The binder, a nanobody, covered a patch on the polymerase beta nucleotidyltransferase domain-containing protein of Methanomassiliicoccaceae archaeon DOK where a largely nonpolar helical face lay beside a strand, with acidic residues at the margins. All structures and binding effects described here were computed, and none was measured.

Target sequence: MVGAIAAEYGILRVYLFGSRARGDNRPDSDYDFCVKTPKGMGLFKMGGFYGKLEEALGTGIDIVCEESLREDFSRSISKDMRLLYEA

Starting nanobody sequence: QVQLQESGGGLVQAGGSLRLSCAASGNIPSRYVEGWYRQAPGKERELVAGIFRSGNTFYADSVKGRFTISRDNAKNTVYLQMNSLKPEDTAVYYCAVSEGPGSGGPSSNEYWGQGTQVTVSS

Predicted structure:
């Protein structure tokens, strides 16, 4: 479960967006996640989180960090976003 | 064991540019996140930029708009293009690779280069 993994890594918030959030995905579509990481989270914890999610879901994933979003991208996904986890 | 070798550091005037390279060789693991840290004298090592296996990138606020991380998978090399350099960018820059959960068991190995000095003079 995405929330349990997020909690394990100290992730503060996870949204699903894209085709999986809309429900118009193909069976092999990637999962698109927008995440808020805690201050000071390092590259190695990010890699662990990414890998554990991919392993658990059995398909490809894509992660964008909330703090790295361009404003236009943030606005475009906000209509489709589904909150999966918040600390 | 994977070996990470940085190159491209040096002395540059403020406003200038440098391109750092981090070439991976040896027994190269799965790489879930690759990136760059830097450490200035008397300061803690800080994350500068990273790139996920999927290609999405992220940056420290202090370098956004000036630094660009990229990857050439055919060469097993990660780059950091540093533009509009400032004296406060002076640091030893380290490349780092996160091996995700793989066939090597439950522990995730962390891999570091030896560092390359970047010095930006005013």
């Amino acid at each position: 479960m995405v929330g349990a993994i997020a909690a394990e890594y100290g992730i503060l918030r996870v949204y699903l967006f894209g085709s999986r959030a809309r429900g118009d995905n193909r069976p092999d579509s990637d999962y698109d996640f927008c995440v808020k990481t805690p201050k000071g989270m390092g590259l190695f914890k990010m890699g662990g989180f990414y890998g554990k999610l991919e392993e658990a879901l059995g398909t490809g994933i894509d992660i964008v960090c909330e703090e790295s979003l361009r404003e236009d991208f943030s606005r475009s996904i906000s209509k489709d976003m589904r909150l999966l986890y918040e600390a | 064991q994977v070996q990470l070798q940085e190159s491209g550091g040096g002395l540059v005037q403020a406003g200038g540019s440098l391109r750092l390279s981090c070439a991976a060789s040896g027994n190269i693991p799965s790489r879930y996140v690759e990136g760059w840290y830097r450490q200035a004298p008397g300061k803690e090592r800080e994350l500068v930029a990273g790139i996920f296996r999927s290609g999405n990138t992220f940056y420290a606020d202090s370098v956004k708009g000036r630094f660009t991380i990229s990857r050439d998978n055919a060469k097993n090399t990660v780059y950091l293009q540093m533009n509009s350099l400032k004296p406060e960018d002076t640091a030893v820059y380290y490349c780092a690779v996160s091996e995700g959960p793989g066939s090597g068991g439950p522990s995730s190995n962390e891999y570091w280069g030896q560092g390359t000095q970047v010095t930006v003079s005013s």

Residues were numbered sequentially along each chain, without an antibody numbering scheme. In the starting model, the binder's CDR1 lay against the target helix that included Leu43 to Glu54, and CDR2 bridged this helix and the strand from Ile61 to Cys65. CDR3 and the framework gathered around target Leu43 and Phe44. Each mutant was compared with its parent, the best design up to that point.

## Mutant 1: N56L

N56L, in CDR2, was predicted to weaken binding severely. The binder's Asn56 had hydrogen-bonded to the backbone of target Ile63 and rested against Val64. Leucine touched target Asp62 and Ile63 but, although similar in size, had no polar group with which to keep the bond. The strand therefore seemed to need a hydrogen-bonding partner here.

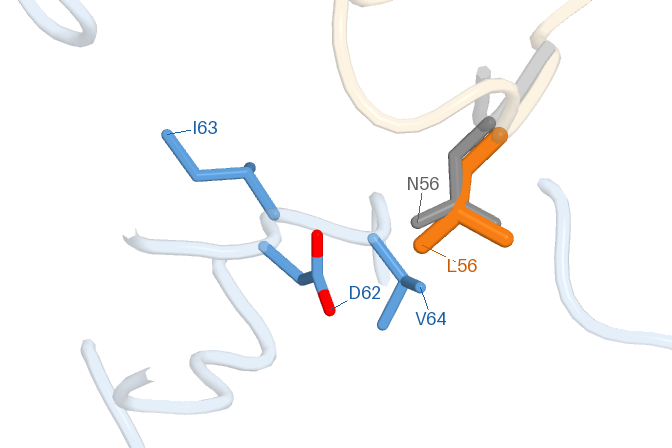
N56L beside target Asp62, Ile63 and Val64, with the old side chain in gray, the new one in orange and target residues in blue. These views use one predicted model apiece and draw its polar contacts as dashes; a bond that most other predictions lack is treated as absent in the text.

## Mutant 2: F52Y

The CDR2 mutation F52Y ranked worse than the parent. The binder's Phe52 had sat between helix and strand, against target Tyr50, Ile63 and Cys65. Tyrosine kept the first two contacts and exchanged Cys65 for Met46. Its hydroxyl gained no hydrogen bond to the target, and may have been costly to bury in such nonpolar surroundings.

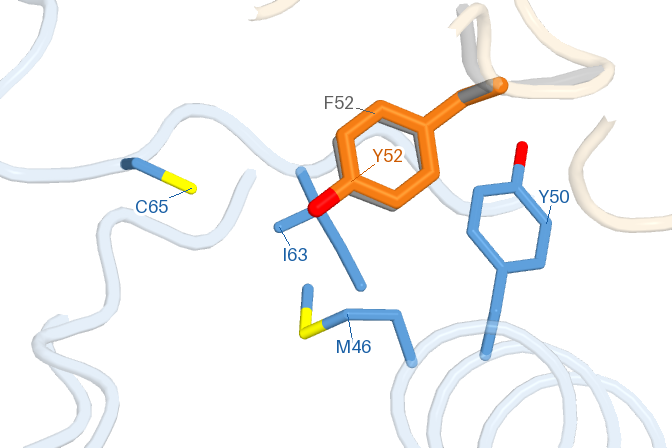
F52Y among target Met46, Tyr50, Ile63 and Cys65.

## Mutant 3: V33N/S54R

Together, V33N and S54R were predicted to be highly damaging. In CDR1, Val33 had covered target Leu43, Met46 and Gly47; in CDR2, Ser54 had hydrogen-bonded to target Asp62 and, through its backbone, to Tyr50. The mutant could not be placed reliably on the target. A polar amide on the nonpolar helix or the bulk of arginine might have been responsible, but their effects could not be separated.

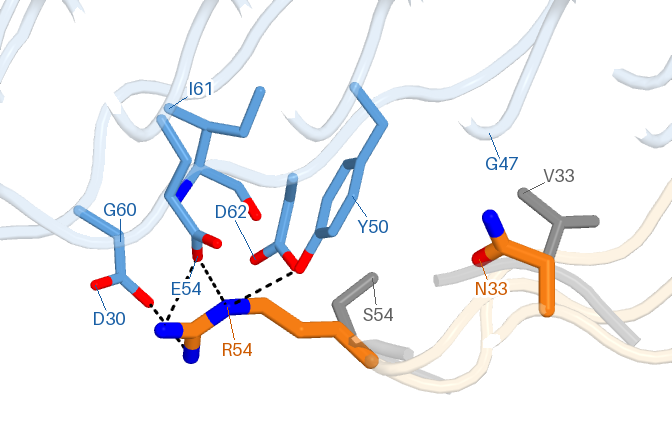
V33N/S54R with target residues including Asp30, Gly47, Tyr50, Glu54 and Asp62.

## Mutant 4: N56M/V97L

The pair N56M/V97L was predicted to destabilize the complex. The binder's Met56 still leaned on target Val64 but lacked asparagine's bond to the Ile63 backbone. Position 97, in CDR3, only grazed target Leu43 and Phe44 with either side chain. The lost bond was the likelier cause, in keeping with N56L, although V97L was not tested alone.

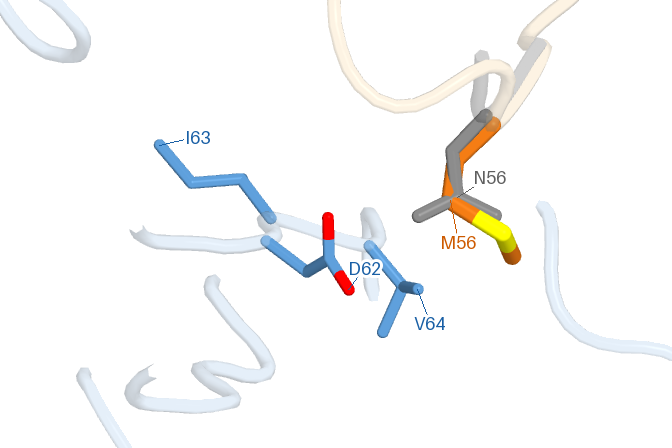
N56M near target Asp62, Ile63 and Val64.

## Mutant 5: F52W

F52W was predicted to be tolerated, ranking about level with the parent. Tryptophan preserved the binder's contacts with target Tyr50, Ile63 and Cys65 and added Met46, while binder Ser54 lost its backbone bond to Tyr50. The site apparently had room for a larger aromatic ring, with the gain and loss perhaps cancelling. The parent retained phenylalanine.

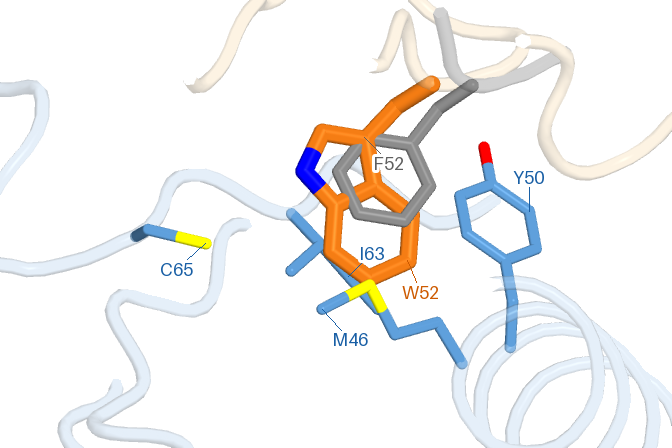
F52W among target Met46, Tyr50, Ile63 and Cys65.

## Mutant 6: G35L/S54D

Combining G35L in CDR1 with S54D ranked far worse, and no dependable model of the complex emerged. The binder's Gly35 had lain just within reach of target Leu43, where a leucine might not have fitted. Aspartate at binder position 54 would have replaced a hydrogen-bond donor to target Asp62 with a like charge. Either change could have explained the result.

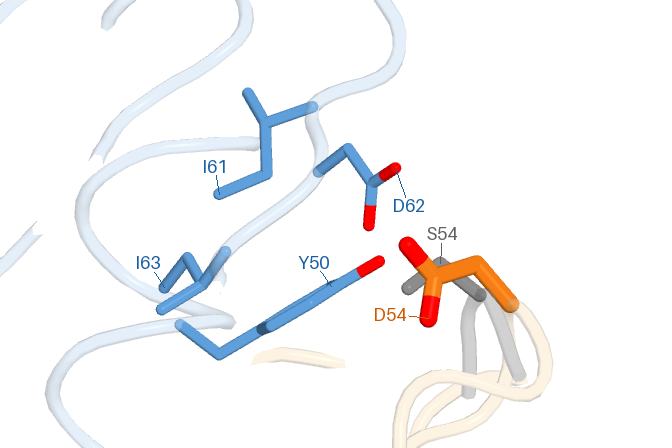
S54D near target Tyr50, Ile61, Asp62 and Ile63, with the mutant overlaid on the parent's pose.

## Mutant 7: Y32N

In CDR1, Y32N was predicted to strengthen binding. The binder's Tyr32 had lain across target Gly47, Tyr50 and Gly51. Asparagine gave up Gly51, kept the other two contacts and formed a hydrogen bond to the Gly47 backbone. Glycine leaves a helix backbone relatively exposed, which probably let the short amide reach it. This mutant became the parent.

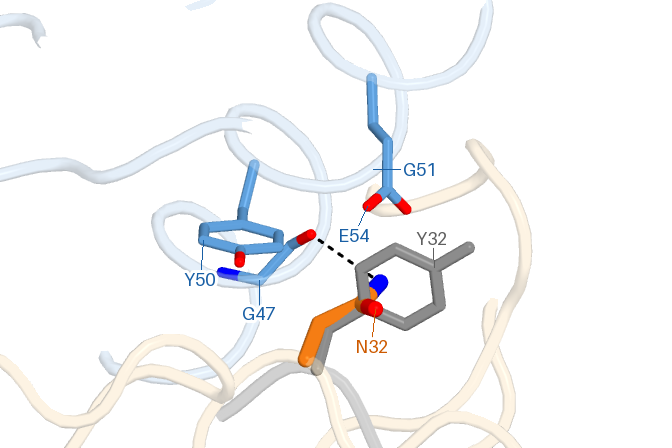
Y32N against target Gly47, Tyr50, Gly51 and Glu54.

## Mutant 8: R53M

R53M, in CDR2, was predicted to be harmful. The binder's Arg53 had both packed against target Tyr50 and formed a salt bridge with Glu54. Methionine reproduced only the packing, and the backbone bond from binder Ser54 to target Tyr50 also disappeared. Since F52W had shed that bond without a net penalty, the missing charge seemed the better explanation.

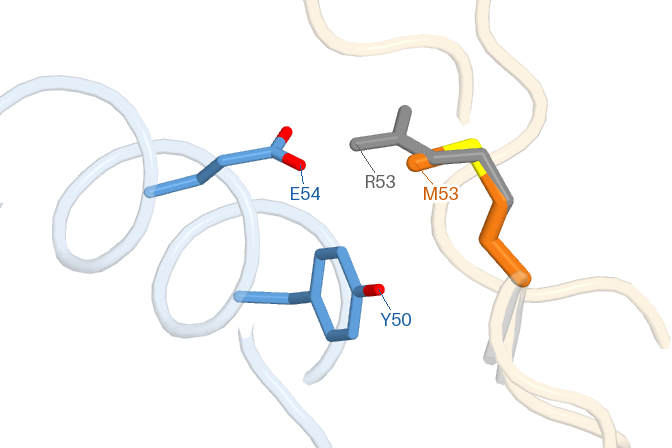
R53M beside target Tyr50 and Glu54.

## Mutant 9: N56W/G102D

A large loss of binding was predicted for N56W/G102D. The binder's Trp56 touched target Asp62, Val64 and Phe73, but the bond to the Ile63 backbone was gone, as was that between binder Ser54 and target Tyr50. In CDR3, Gly102 had brushed target Gly48, Gly51 and Lys52, whereas aspartate made no lasting contact. The result fitted a need for asparagine at position 56 without excluding a cost from G102D.

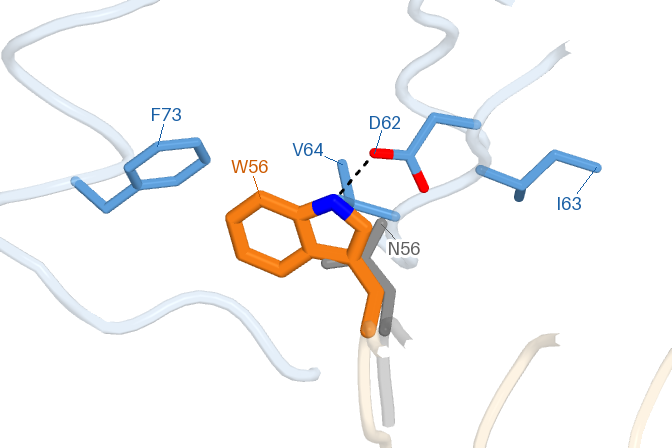
N56W near target Asp62, Ile63, Val64 and Phe73.

## Mutant 10: F58L

With F58L, in CDR2, the design ranked worse. Leucine met the same target residues as phenylalanine had in the parent, Met46 and Cys65, and binder Phe52 gained a contact with Met46. The contacts thus did not explain the decline, although a flat ring may have covered these sulfur-containing side chains better.

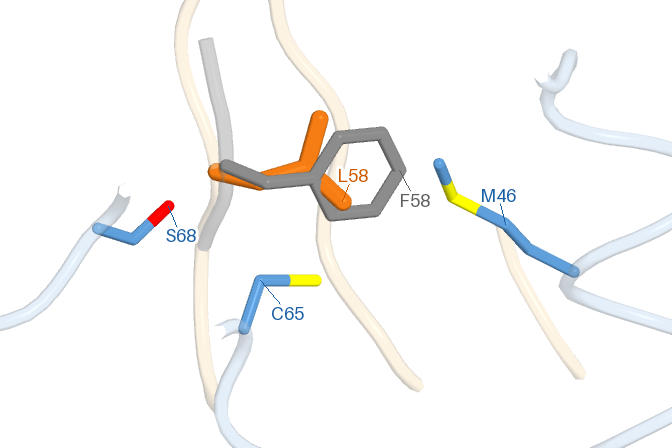
F58L with target Met46, Cys65 and Ser68.

## Mutant 11: G105D

G105D was predicted to be harmless but brought no benefit. Neither glycine nor aspartate at this CDR3 position made persistent contact with the target, so the added charge presumably faced solvent. The mutation was not carried forward.

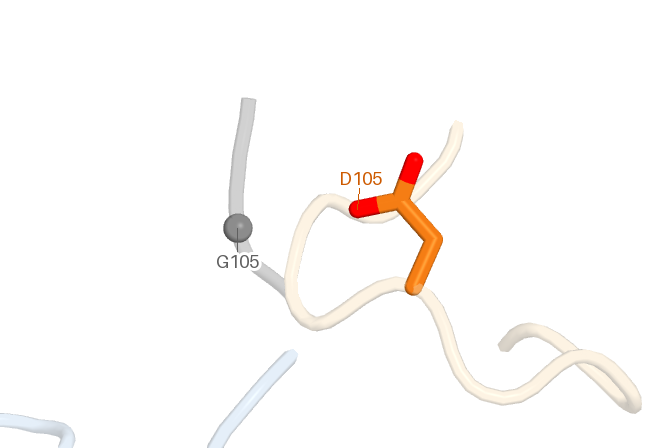
G105D, with the parent overlaid on the mutant's pose and no target residue near enough to be drawn.

## Mutant 12: S54K/S98V

The combination S54K/S98V was predicted to be advantageous. Lysine at binder position 54 gave up serine's hydrogen bonds to target Tyr50 and Asp62, but stayed against Asp62 and reached a salt bridge with Asp30 in a target loop. In CDR3, Ser98 had touched only target Phe44, whereas valine covered Leu43, Phe44 and Gly47.

Elsewhere, binder Phe58 gained target Leu43, and binder Ser108 replaced Ala96 and Trp112 against target Phe44. Both the charge pairing and the wider nonpolar contact were plausible benefits, but neither mutation was tested alone. Both joined Y32N in the new parent.

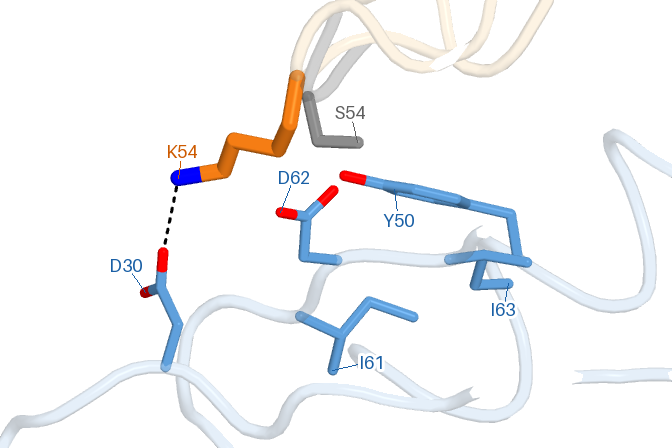
S54K with target Asp30, Tyr50, Ile61, Asp62 and Ile63.

## Mutant 13: G35K

On its own, G35K was predicted to destabilize the complex greatly, leaving its arrangement uncertain. The binder's Gly35 had made only marginal contact with target Leu43, yet it may have supplied space that a long, charged side chain would block. Crowding could also have accounted for the earlier mutant containing G35L, although a disturbance of the nanobody's own fold was possible too.

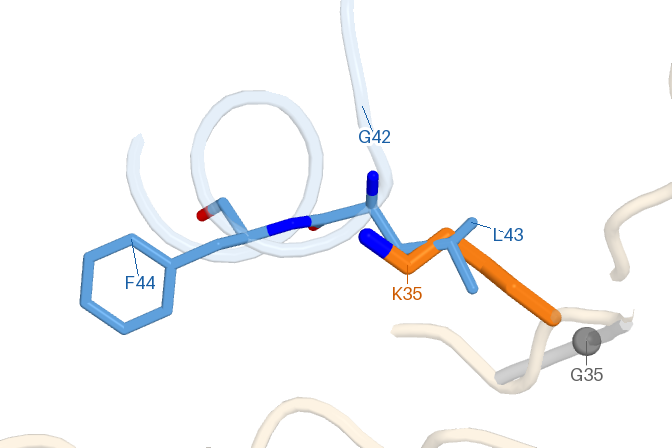
G35K near target Gly42, Leu43 and Phe44, with the mutant overlaid on the parent's pose.

## Mutant 14: F52Y/F58V

F52Y/F58V ranked far below the parent and gave no trustworthy bound structure. The binder's Phe52 had contacted target Met46, Tyr50, Ile63 and Cys65, and Phe58 had contacted Leu43, Met46 and Cys65. Adding a hydroxyl to one ring while removing the other probably disrupted this shared nonpolar cluster. That reading agreed with the earlier F52Y and F58L results but did not apportion the loss.

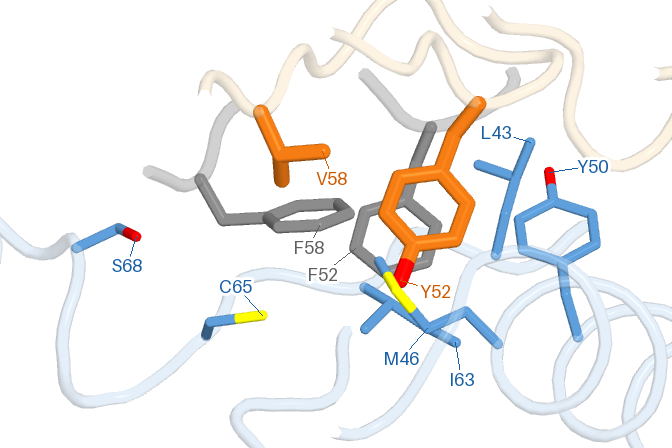
F52Y/F58V with target Leu43, Met46, Tyr50, Ile63, Cys65 and Ser68.

## Mutant 15: F52L

Predicted binding weakened sharply with F52L. Leucine held on to target Met46 and Ile63 but no longer reached Tyr50 or Cys65. Binder Thr57 lost a backbone bond to target Ser68, and binder Ser108 left target Phe44. New contacts from binder Lys54 to target Ile61 and from binder Trp112 to target Phe44 did not compensate. Given the tolerance of tryptophan, the site appeared to require a broad aromatic surface as well as hydrophobicity.

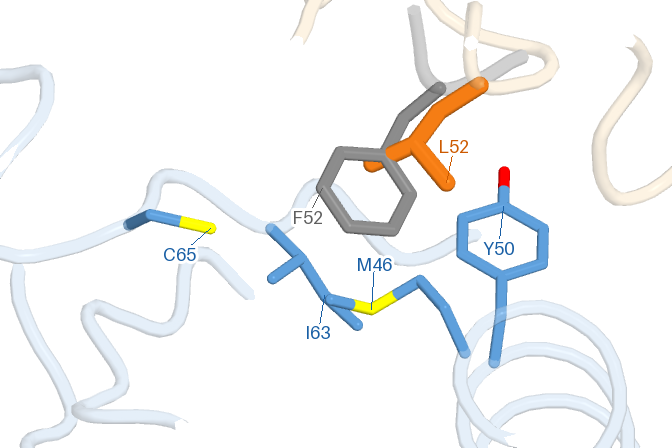
F52L among target Met46, Tyr50, Ile63 and Cys65.

## Mutant 16: N56L/V98N

N56L/V98N was predicted to be very harmful, and the models did not support a definite binding mode. The pair removed the binder amide that bonded to the target's Ile63 backbone and introduced another where valine had covered target Leu43, Phe44 and Gly47. Because N56L alone had been severely damaging in the starting design, little could be concluded about V98N.

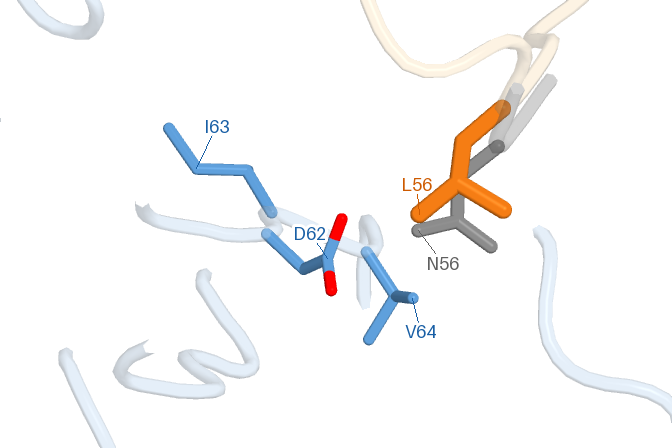
N56L beside target Asp62, Ile63 and Val64.

## Mutant 17: N32F

Restoring an aromatic ring to CDR1 with N32F was predicted to weaken binding. Phenylalanine contacted target Gly47, Tyr50 and Gly51, as the original tyrosine had, but forfeited the hydrogen bond to the Gly47 backbone. Binder Val33 also lost touch with Gly47. With both rings ranking below asparagine, a short hydrogen-bonding side chain seemed to suit this spot better.

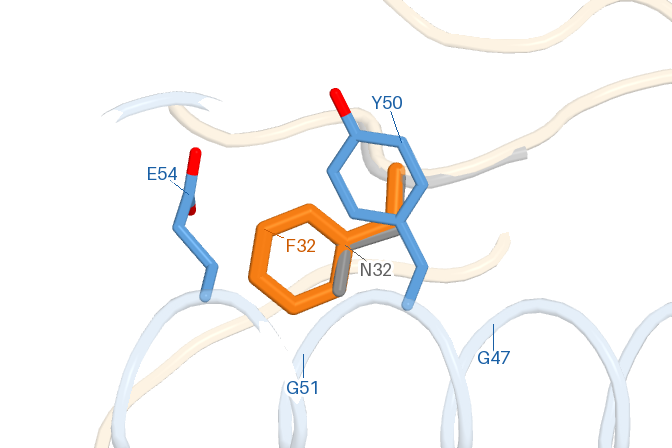
N32F against target Gly47, Tyr50, Gly51 and Glu54.

## Mutant 18: V98T

The conservative mutation V98T ranked worse. Threonine touched the same target residues as valine, Leu43, Phe44 and Gly47, while binder Ala96 and Trp112 returned to target Phe44 in place of Ser108. As the two side chains are nearly identical in shape, the likely cost was exchanging a methyl for a hydroxyl on a nonpolar surface. This supported a role for Val98 without establishing what Lys54 contributed.

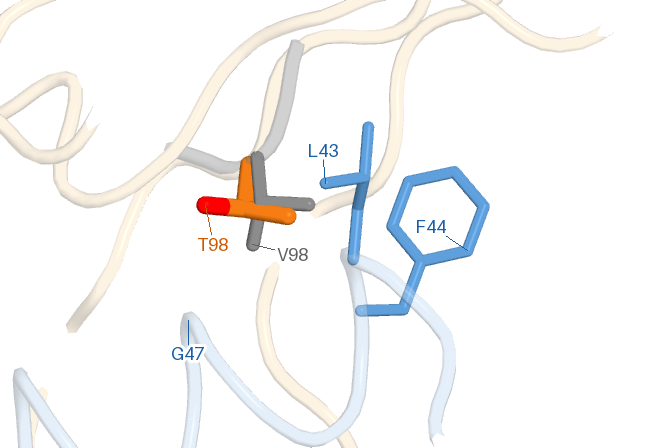
V98T against target Leu43, Phe44 and Gly47.

## The resulting design

The best design overall was mutant 12, which carried Y32N/S54K/S98V. It ranked far better than the starting nanobody, and its interface was predicted with confidence.

Final nanobody sequence: QVQLQESGGGLVQAGGSLRLSCAASGNIPSRNVEGWYRQAPGKERELVAGIFRKGNTFYADSVKGRFTISRDNAKNTVYLQMNSLKPEDTAVYYCAVVEGPGSGGPSSNEYWGQGTQVTVSS

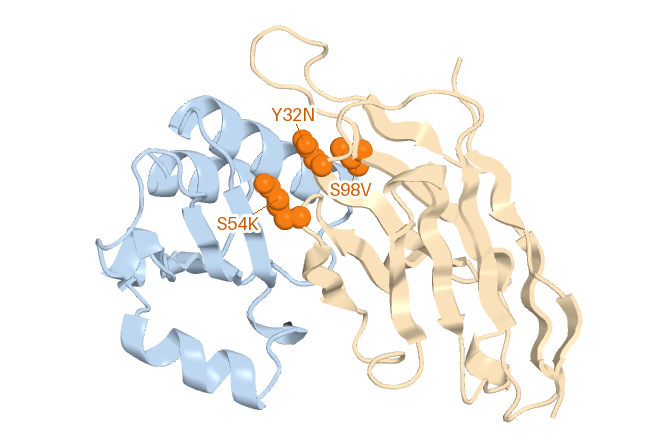
The whole final complex, with the target in pale blue, the binder in pale orange and the side chains that differ from the start as orange spheres.

The predictions favored a nonpolar center to the interface. This meant phenylalanine or tryptophan at binder position 52, between target Tyr50 and Cys65, phenylalanine at 58 beside target Met46, and valine at 98 over target Leu43 and Phe44. Binder Val33, Tyr37 and Leu47 also met target Leu43, although their individual importance was not established.

Around this center, the predictions favored polar side chains with specific partners: binder Asn32 and Asn56 for the backbones of target Gly47 and Ile63, and binder Arg53 for target Glu54. Binder Lys54 paired with target Asp30, but was favored only in combination with Val98. The changes to avoid, by the same predictions, were hydroxyl groups at binder positions 52 and 98, smaller aliphatic residues at 52 and 58, aromatic rings at 32, nonpolar replacements at 53 and 56, and bulky side chains in place of Gly35.